Biochemist: How does a nanobody grip a helix that mixes greasy side chains with acidic ones? Burying the first is favorable, but burying the second is costly without polar partners. The target is an acylphosphatase-like domain-containing protein from Methanomicrobiales.

Target sequence: MKRVKIISKGYVQGVGYREHVRNATFRKNISGYVQYLESDDVEIIAEGQESDLRNFIKEINVSEYPIDVQDMNVTWQEPTGDLKKFEIIRGDKDQELFELIDVAVTRLCRVFENTSMNQEK

Starting nanobody: QVQLQESGGGLVQPGGSLRLSCAASGSTFSGVSYGWYRQAPGKQREPVAISFVIGFILYAEPVKGRFTISRDNAQNKVYLQMNSLKPEDTAVYYCWLRDYLLKTSSWGQGTQVTVSS

Structure prediction before any mutation:
Amino acid sequence: MKRVKIISKGYVQGVGYREHVRNATFRKNISGYVQYLESDDVEIIAEGQESDLRNFIKEINVSEYPIDVQDMNVTWQEPTGDLKKFEIIRGDKDQELFELIDVAVTRLCRVFENTSMNQEK
Amino acid sequence: QVQLQESGGGLVQPGGSLRLSCAASGSTFSGVSYGWYRQAPGKQREPVAISFVIGFILYAEPVKGRFTISRDNAQNKVYLQMNSLKPEDTAVYYCWLRDYLLKTSSWGQGTQVTVSS
Repeated sequence: MKRVKIISKGYVQGVGYREHVRNATFRKNISGYVQYLESDDVEIIAEGQESDLRNFIKEINVSEYPIDVQDMNVTWQEPTGDLKKFEIIRGDKDQELFELIDVAVTRLCRVFENTSMNQEK
Repeated sequence: QVQLQESGGGLVQPGGSLRLSCAASGSTFSGVSYGWYRQAPGKQREPVAISFVIGFILYAEPVKGRFTISRDNAQNKVYLQMNSLKPEDTAVYYCWLRDYLLKTSSWGQGTQVTVSS
């Protein structure tokens, strides 16, 4: 059992990165949380097996529009054992709703773009 | 390159009104999401009013009924009418634009709004 604190920097707030981070725990026995910081950064706390954590760190270091992780600070720590699952810590309700809608619109525009490219000429 | 320039900020008494303006160059406000965010000292930047490209407008709860977003296509400008201003509305207000086809987001430099007696 190991613990890691990660600070992701770049274009990581308001762009669906917290969901990407949670999805990266899929089929890994990782507990912890992800949250926005007041500085435009994202904090991730994760506990699990070291091999799972190293793969997790690799998977969350992503640069795919609109997410662009430009730097990651990784600090290994003593595990607490208090974390049961991996959670997104949500902030203000309005900020969450605006982000949700913007991400949904982004995906909708992507679908239209792909459909237009697949259309017979 | 899209550039956004805000204007219309200032000092106003509680209960007063201001109208913020945002001029765009390098893009229009057609076919994009656009709107206004604000940031008070020591707080995170937060949304105020967004007109989404899919055809609806969302206001943050603290400003509903007091603020109105609008667009003038002829002048290529977006406005935020702010009525019944309160001290807690004091912040730097930023114009914002998101172009989903170009995959870009643009911010203005911000305009200060101070609500104080």

Structural biologist: Every structure and effect here is computed, and none is measured. Numbering runs sequentially along each chain, not by an antibody scheme. Initially the binder's CDR2 lies against target L97, F98, I101, D102 and V105, while CDR3 reaches further along that helix and over to the target's loop residue Y65.

Biochemist: Does predicted binding rise after I54V with Y100V?

Structural biologist: No, it falls steeply. Binder I54 in CDR2 touches target V105, while Y100 in CDR3 hydrogen-bonds to target D102 and covers V105, T106 and C109. With both shortened, no reliable pose emerges. Lost coverage is plausible, but neither replacement can be blamed alone.

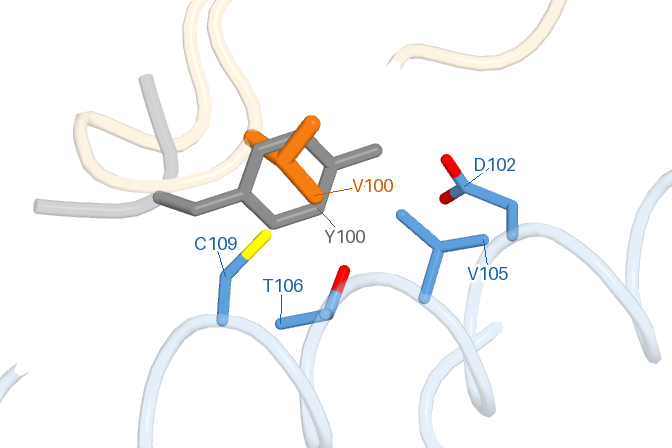
Y100V beside target D102, V105, T106 and C109, with the old side chain gray, the new one orange and target residues blue. In every panel, a dashed line is a polar contact in that particular model; the discussion ignores those that don't recur across predictions.

Biochemist: Does T104V make this a weaker binder?

Structural biologist: No, it is predicted to be stronger and becomes the incumbent. Either side chain at this CDR3 position only grazes target Y65, so local contacts don't explain the gain. Elsewhere, framework Q44 gains a hydrogen bond to the target's Y36 backbone, and R45 a salt bridge to target D40.

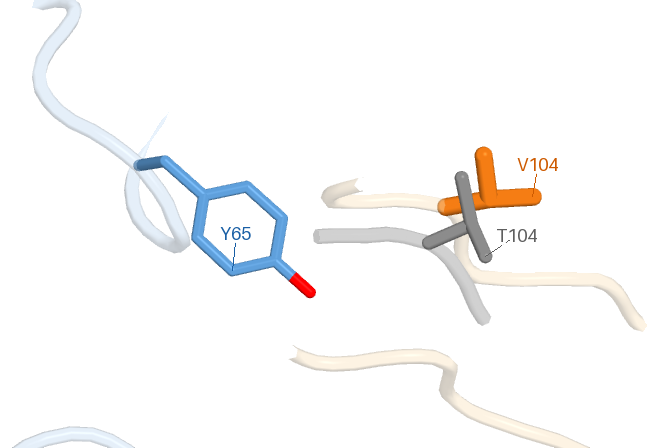
T104V beside target Y65.

Biochemist: Does F52Y reduce affinity?

Structural biologist: No, predicted affinity increases, and Y52 is carried forward. This CDR2 ring keeps target I101 and D102, adds V105, and trades packing against F98 for a hydrogen bond to its backbone. Binder W96 and R98 also gain hydrogen bonds to target Y11, though R45 loses one to Q95. Tyrosine may suit this partly polar patch, but the benefit could be spread around.

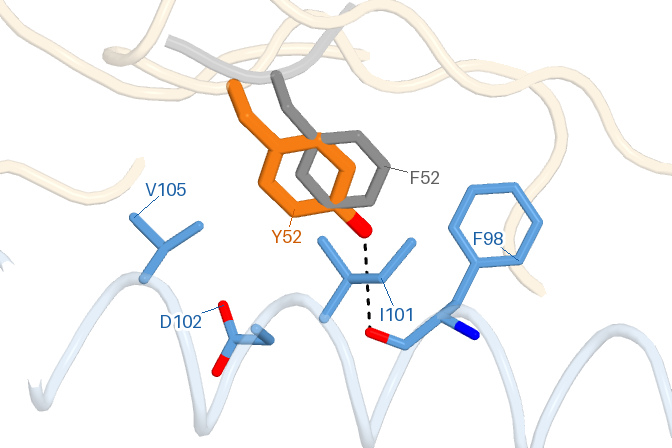
F52Y among target F98, I101, D102 and V105.

Biochemist: Would D99E with Y100G bind better or worse than the incumbent?

Structural biologist: Far worse, by prediction, with no dependable pose. In CDR3, D99 only brushes target Y65, whereas Y100 covers V105, T106 and C109. Glycine removes that cover and may loosen the loop, although D99E could contribute too.

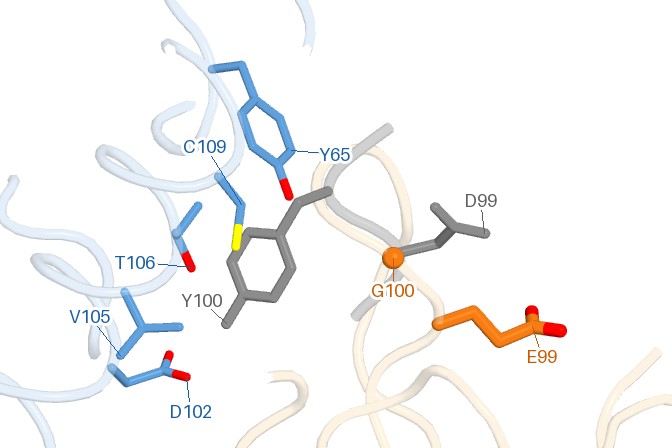
Y100G and D99E near target Y65, D102, V105, T106 and C109.

Biochemist: Does I50W weaken or strengthen binding?

Structural biologist: It weakens predicted binding greatly. I50 in CDR2 rests on target F98. Tryptophan keeps that contact and reaches D102, but binder W96 loses its bond to target Y11, and R98 its contact with P66. The bulky ring probably crowds the interface.

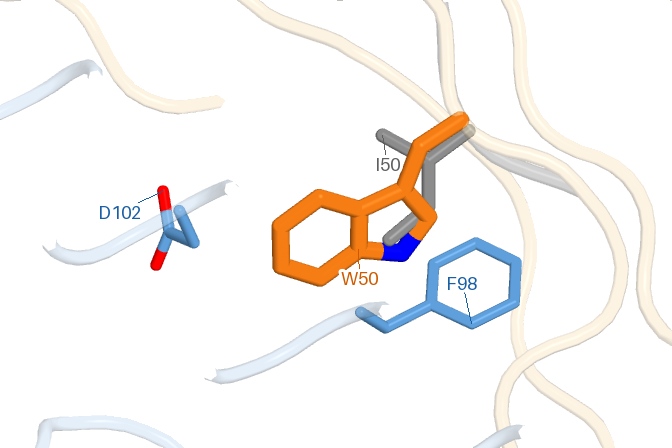
I50W beside target F98 and D102.

Biochemist: Does binding rise after V104T?

Structural biologist: No, it falls in the prediction. The incumbent's V104 has a backbone hydrogen bond to target Y65, while threonine merely skims that residue. Binder W96 and R98 also lose their bonds to target Y11. Since the two side chains are similar in shape, valine's nonpolar character may help position CDR3.

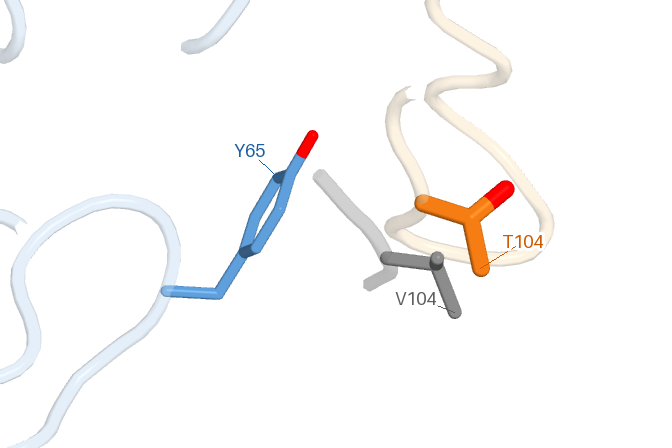
V104T beside target Y65.

Biochemist: Does Y100R make it a weaker binder?

Structural biologist: Yes, it is predicted to be much weaker, and no convincing pose remains. This time position 100 changes alone. Target V105, T106 and C109 form an uncharged patch that seems to suit a broad ring better than a flexible cation, a valine or a glycine.

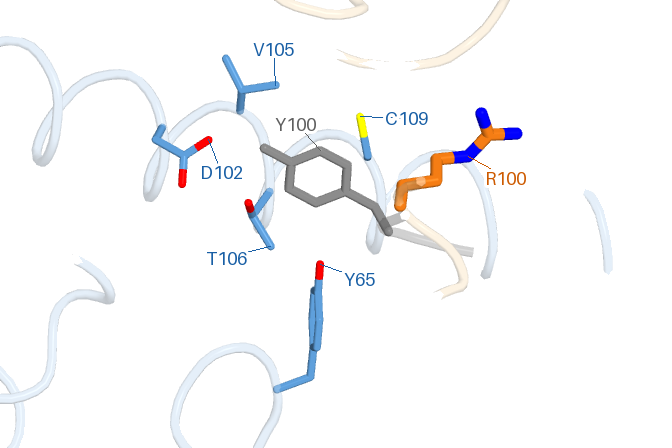
Y100R near target Y65, D102, V105, T106 and C109.

Biochemist: Does R98F reduce affinity?

Structural biologist: Yes, predicted affinity drops sharply. The binder's R98 in CDR3 forms a salt bridge with target D102, hydrogen-bonds to Y11 and lies against Y65 and P66. Phenylalanine retains only a glancing contact with Y65. Binder Y52 picks up a hydrogen bond to D102, apparently a poor substitute for the charge pair.

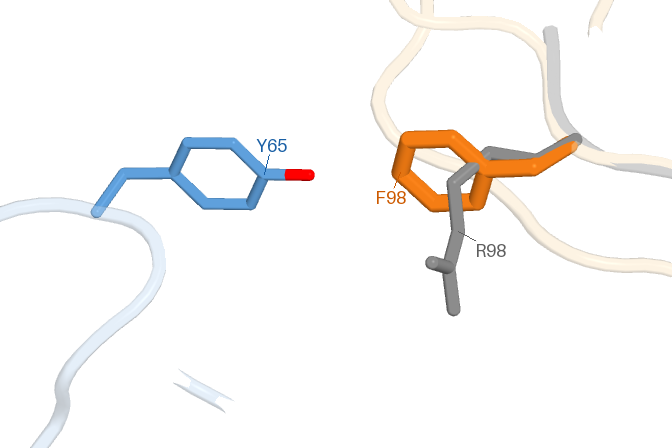
R98F near target Y65, with the old binder laid onto the new pose.

Biochemist: Would V53P bind better or worse than the incumbent?

Structural biologist: Worse, according to the model. V53 in CDR2 lightly touches target V105 and C109. Proline sits more firmly on V105, but neighboring I54 loses that contact, and binder R98 loses target Y11 and P66. Proline's constrained backbone may distort the loop.

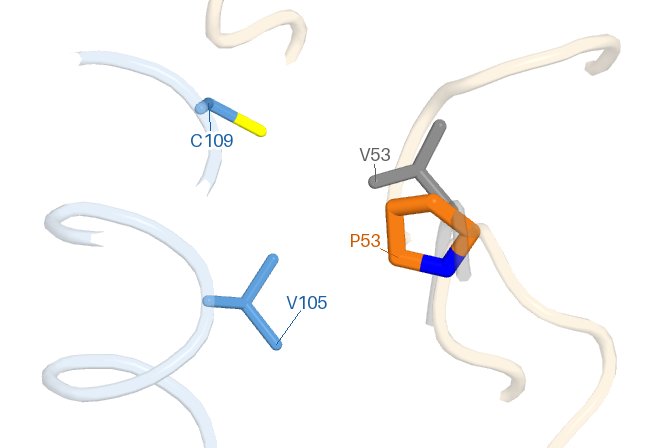
V53P beside target V105 and C109.

Biochemist: Does R98V weaken or strengthen binding?

Structural biologist: It is expected to weaken it severely. Valine holds none of arginine's target contacts, and binder W96 and V104 lose their hydrogen bonds to target Y11 and Y65. Like phenylalanine, it offers target D102 no countercharge, and it also lacks reach.

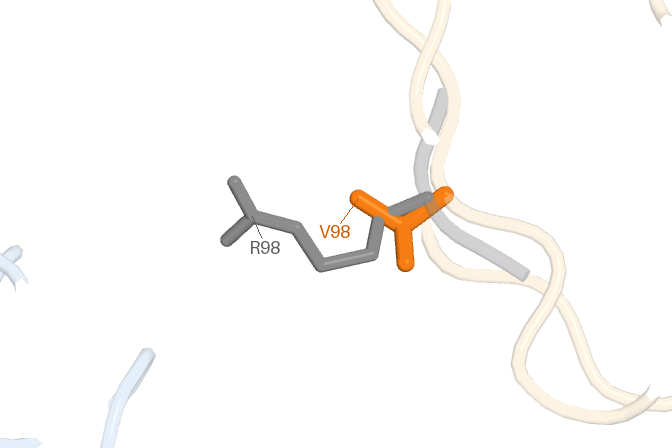
R98V with the old binder laid onto the new pose and no target residue close enough to draw.

Biochemist: Does binding rise after G31Y with F56L?

Structural biologist: Yes, computed binding rises, and both join the incumbent. G31 in CDR1 has no lasting target contact, whereas tyrosine settles against target C109. In CDR2, L56 only grazes target I101, which phenylalanine covered, and binder V104 and S105 lose hydrogen bonds to target Y65. The added ring is a tempting explanation, but the pair shares the credit.

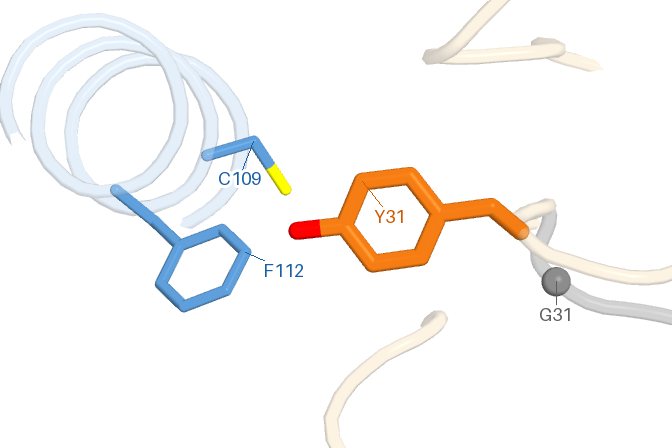
G31Y beside target C109 and F112.

Biochemist: Does K103R make it a weaker binder?

Structural biologist: No, predicted binding is about unchanged, and lysine stays. At this CDR3 position, both lie against target Y65 and form a salt bridge with E113. Either long, positive side chain seems to serve.

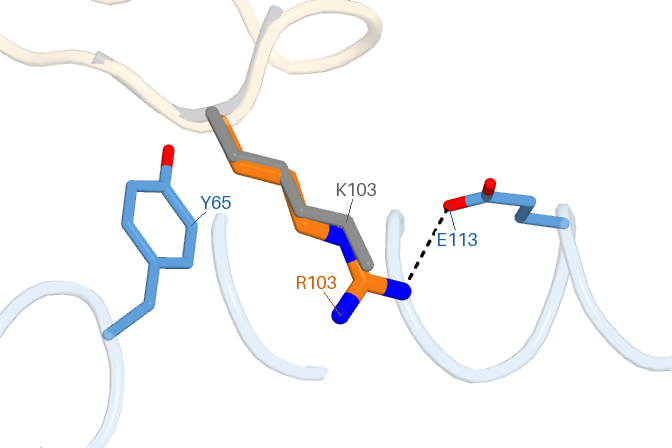
K103R beside target Y65 and E113.

Biochemist: Does K103G reduce affinity?

Structural biologist: Yes, modelled affinity decreases a great deal. Glycine gives up the salt bridge to target E113 and nearly all contact with Y65. Binder Y100 also loses target V105, and W107 loses Y11. Lost charge, lost packing and a floppier loop could all matter.

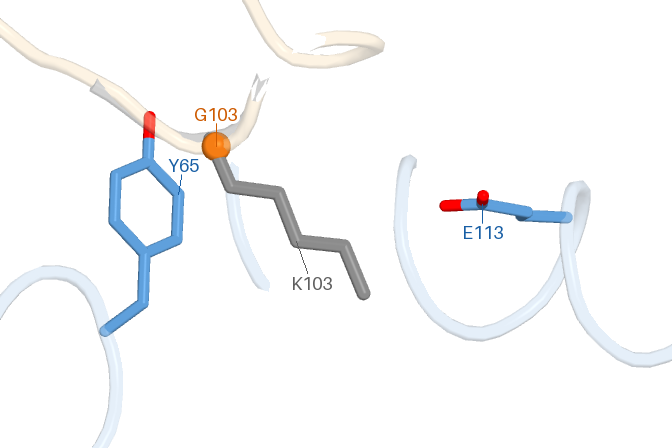
K103G beside target Y65 and E113.

Biochemist: Would R98N bind better or worse than the incumbent?

Structural biologist: Much worse, the prediction says. Asparagine hydrogen-bonds to target Y65 but loses the D102 salt bridge and the packing against Y65 and P66. Binder W96, S105 and W107 all let go of target Y11. Polarity alone appears insufficient, which points to arginine's combination of length and charge.

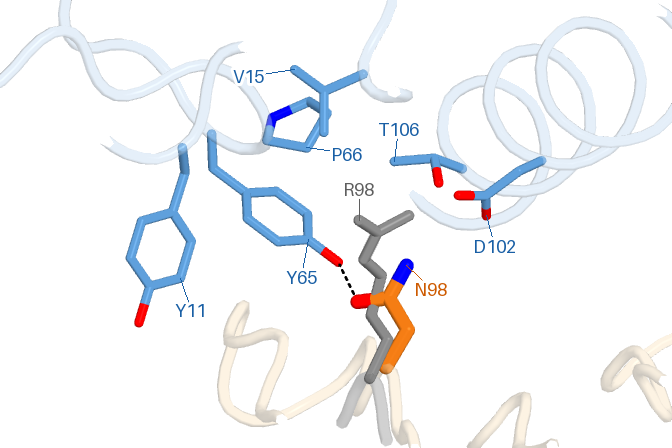
R98N among target Y11, V15, Y65, P66, D102 and T106.

Biochemist: Does L58A weaken or strengthen binding?

Structural biologist: Neither; predicted binding is roughly steady, and leucine stays. L58 in CDR2 touches target L97 and F98, while alanine keeps only F98. Binder Y52 loses its bond to the F98 backbone, and R45 regains one to target Q95. Leucine's bulk looks dispensable, and that Y52 bond may be too.

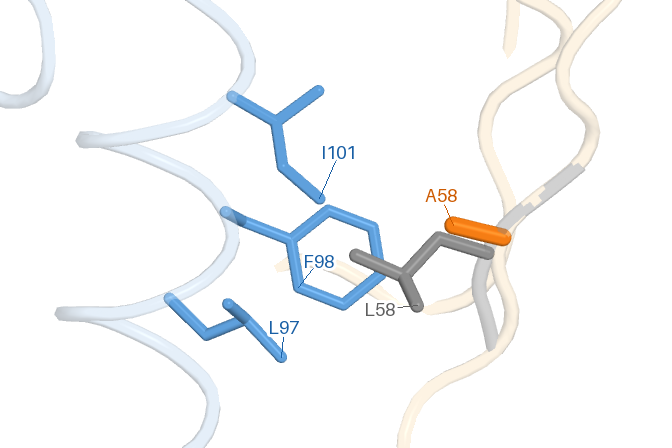
L58A beside target L97, F98 and I101.

Biochemist: Does binding rise after L58D?

Structural biologist: No, it is predicted to fall heavily, leaving no trustworthy pose. Since alanine is tolerated, smaller size is unlikely to be the cause. More probably, a carboxylate against target L97 and F98 would give up water without finding a partner.

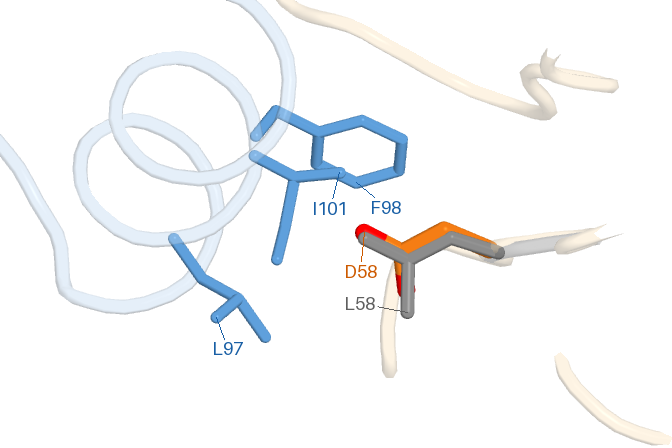
L58D near target L97, F98 and I101, with the variant laid onto the earlier design's pose.

Biochemist: Does W96I make it a weaker binder?

Structural biologist: Yes, far weaker in the model. W96 in CDR3 hydrogen-bonds to target Y11, while isoleucine has no side-chain donor and keeps no stable target contact. Binder R45 also loses its salt bridge to target D40, and R98 its contact with P66, so the indole may brace its surroundings as well.

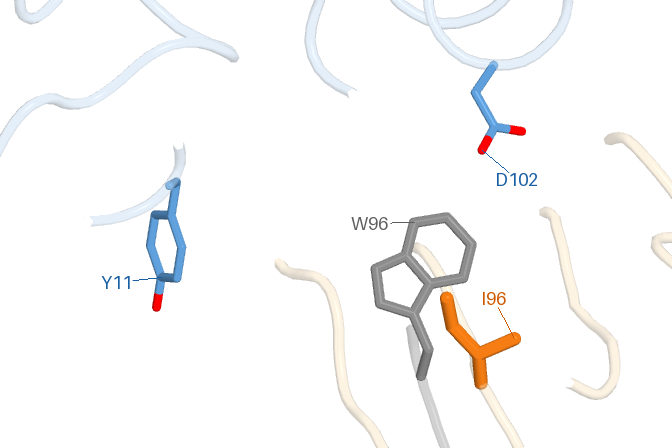
W96I near target Y11 and D102.

Biochemist: Does Y31D reduce affinity?

Structural biologist: Yes, predicted affinity decreases. Aspartate loses tyrosine's contact with target C109, and new hydrogen bonds from binder Y100 to target D102 and S105 to Y65 don't compensate. This supports a useful ring at 31, although the added charge may itself hurt.

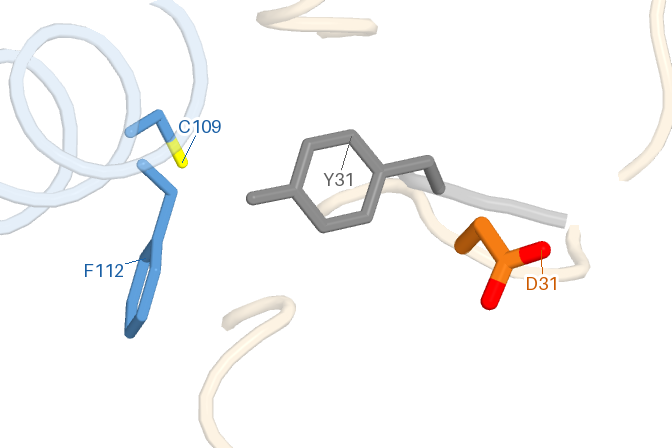
Y31D beside target C109 and F112.

Biochemist: Which design is best overall?

Structural biologist: The one carrying G31Y, F52Y, F56L and T104V. It is predicted to bind far better than the start, with a confidently modelled interface.

Final nanobody: QVQLQESGGGLVQPGGSLRLSCAASGSTFSYVSYGWYRQAPGKQREPVAISYVIGLILYAEPVKGRFTISRDNAQNKVYLQMNSLKPEDTAVYYCWLRDYLLKVSSWGQGTQVTVSS

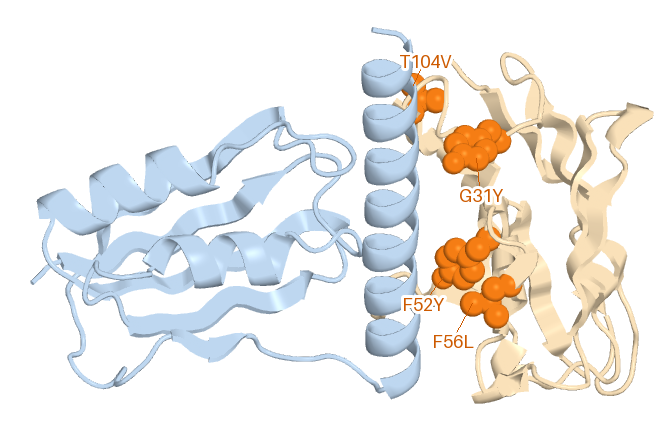
The final complex, with the target pale blue, the binder pale orange and side chains that differ from the start shown as orange spheres.

Biochemist: What does this target want from a binder?

Structural biologist: The predictions favor uncharged cover for the helix's nonpolar patches and long cations for its acids. CDR3 carries much of the interface: R98 pairs with target D102, lysine or arginine at 103 pairs with E113, Y100 covers V105 and C109, and W96 hydrogen-bonds to Y11. Valine is preferred to threonine at 104, probably for indirect reasons.

In the other loops, they favor tyrosine at 52 against target I101 and V105, isoleucine over tryptophan at 50, and a nonpolar residue at 58, where alanine suffices. Tyrosine at 31 fares better than aspartate, though its gain over glycine comes only alongside L56.

They disfavor aspartate at 31 or 58, proline at 53, glycine at 103, and every replacement tried at 96, 98 and 100. A new local contact is no guarantee, since W50 and P53 each gain one while contacts elsewhere slip and predicted binding falls.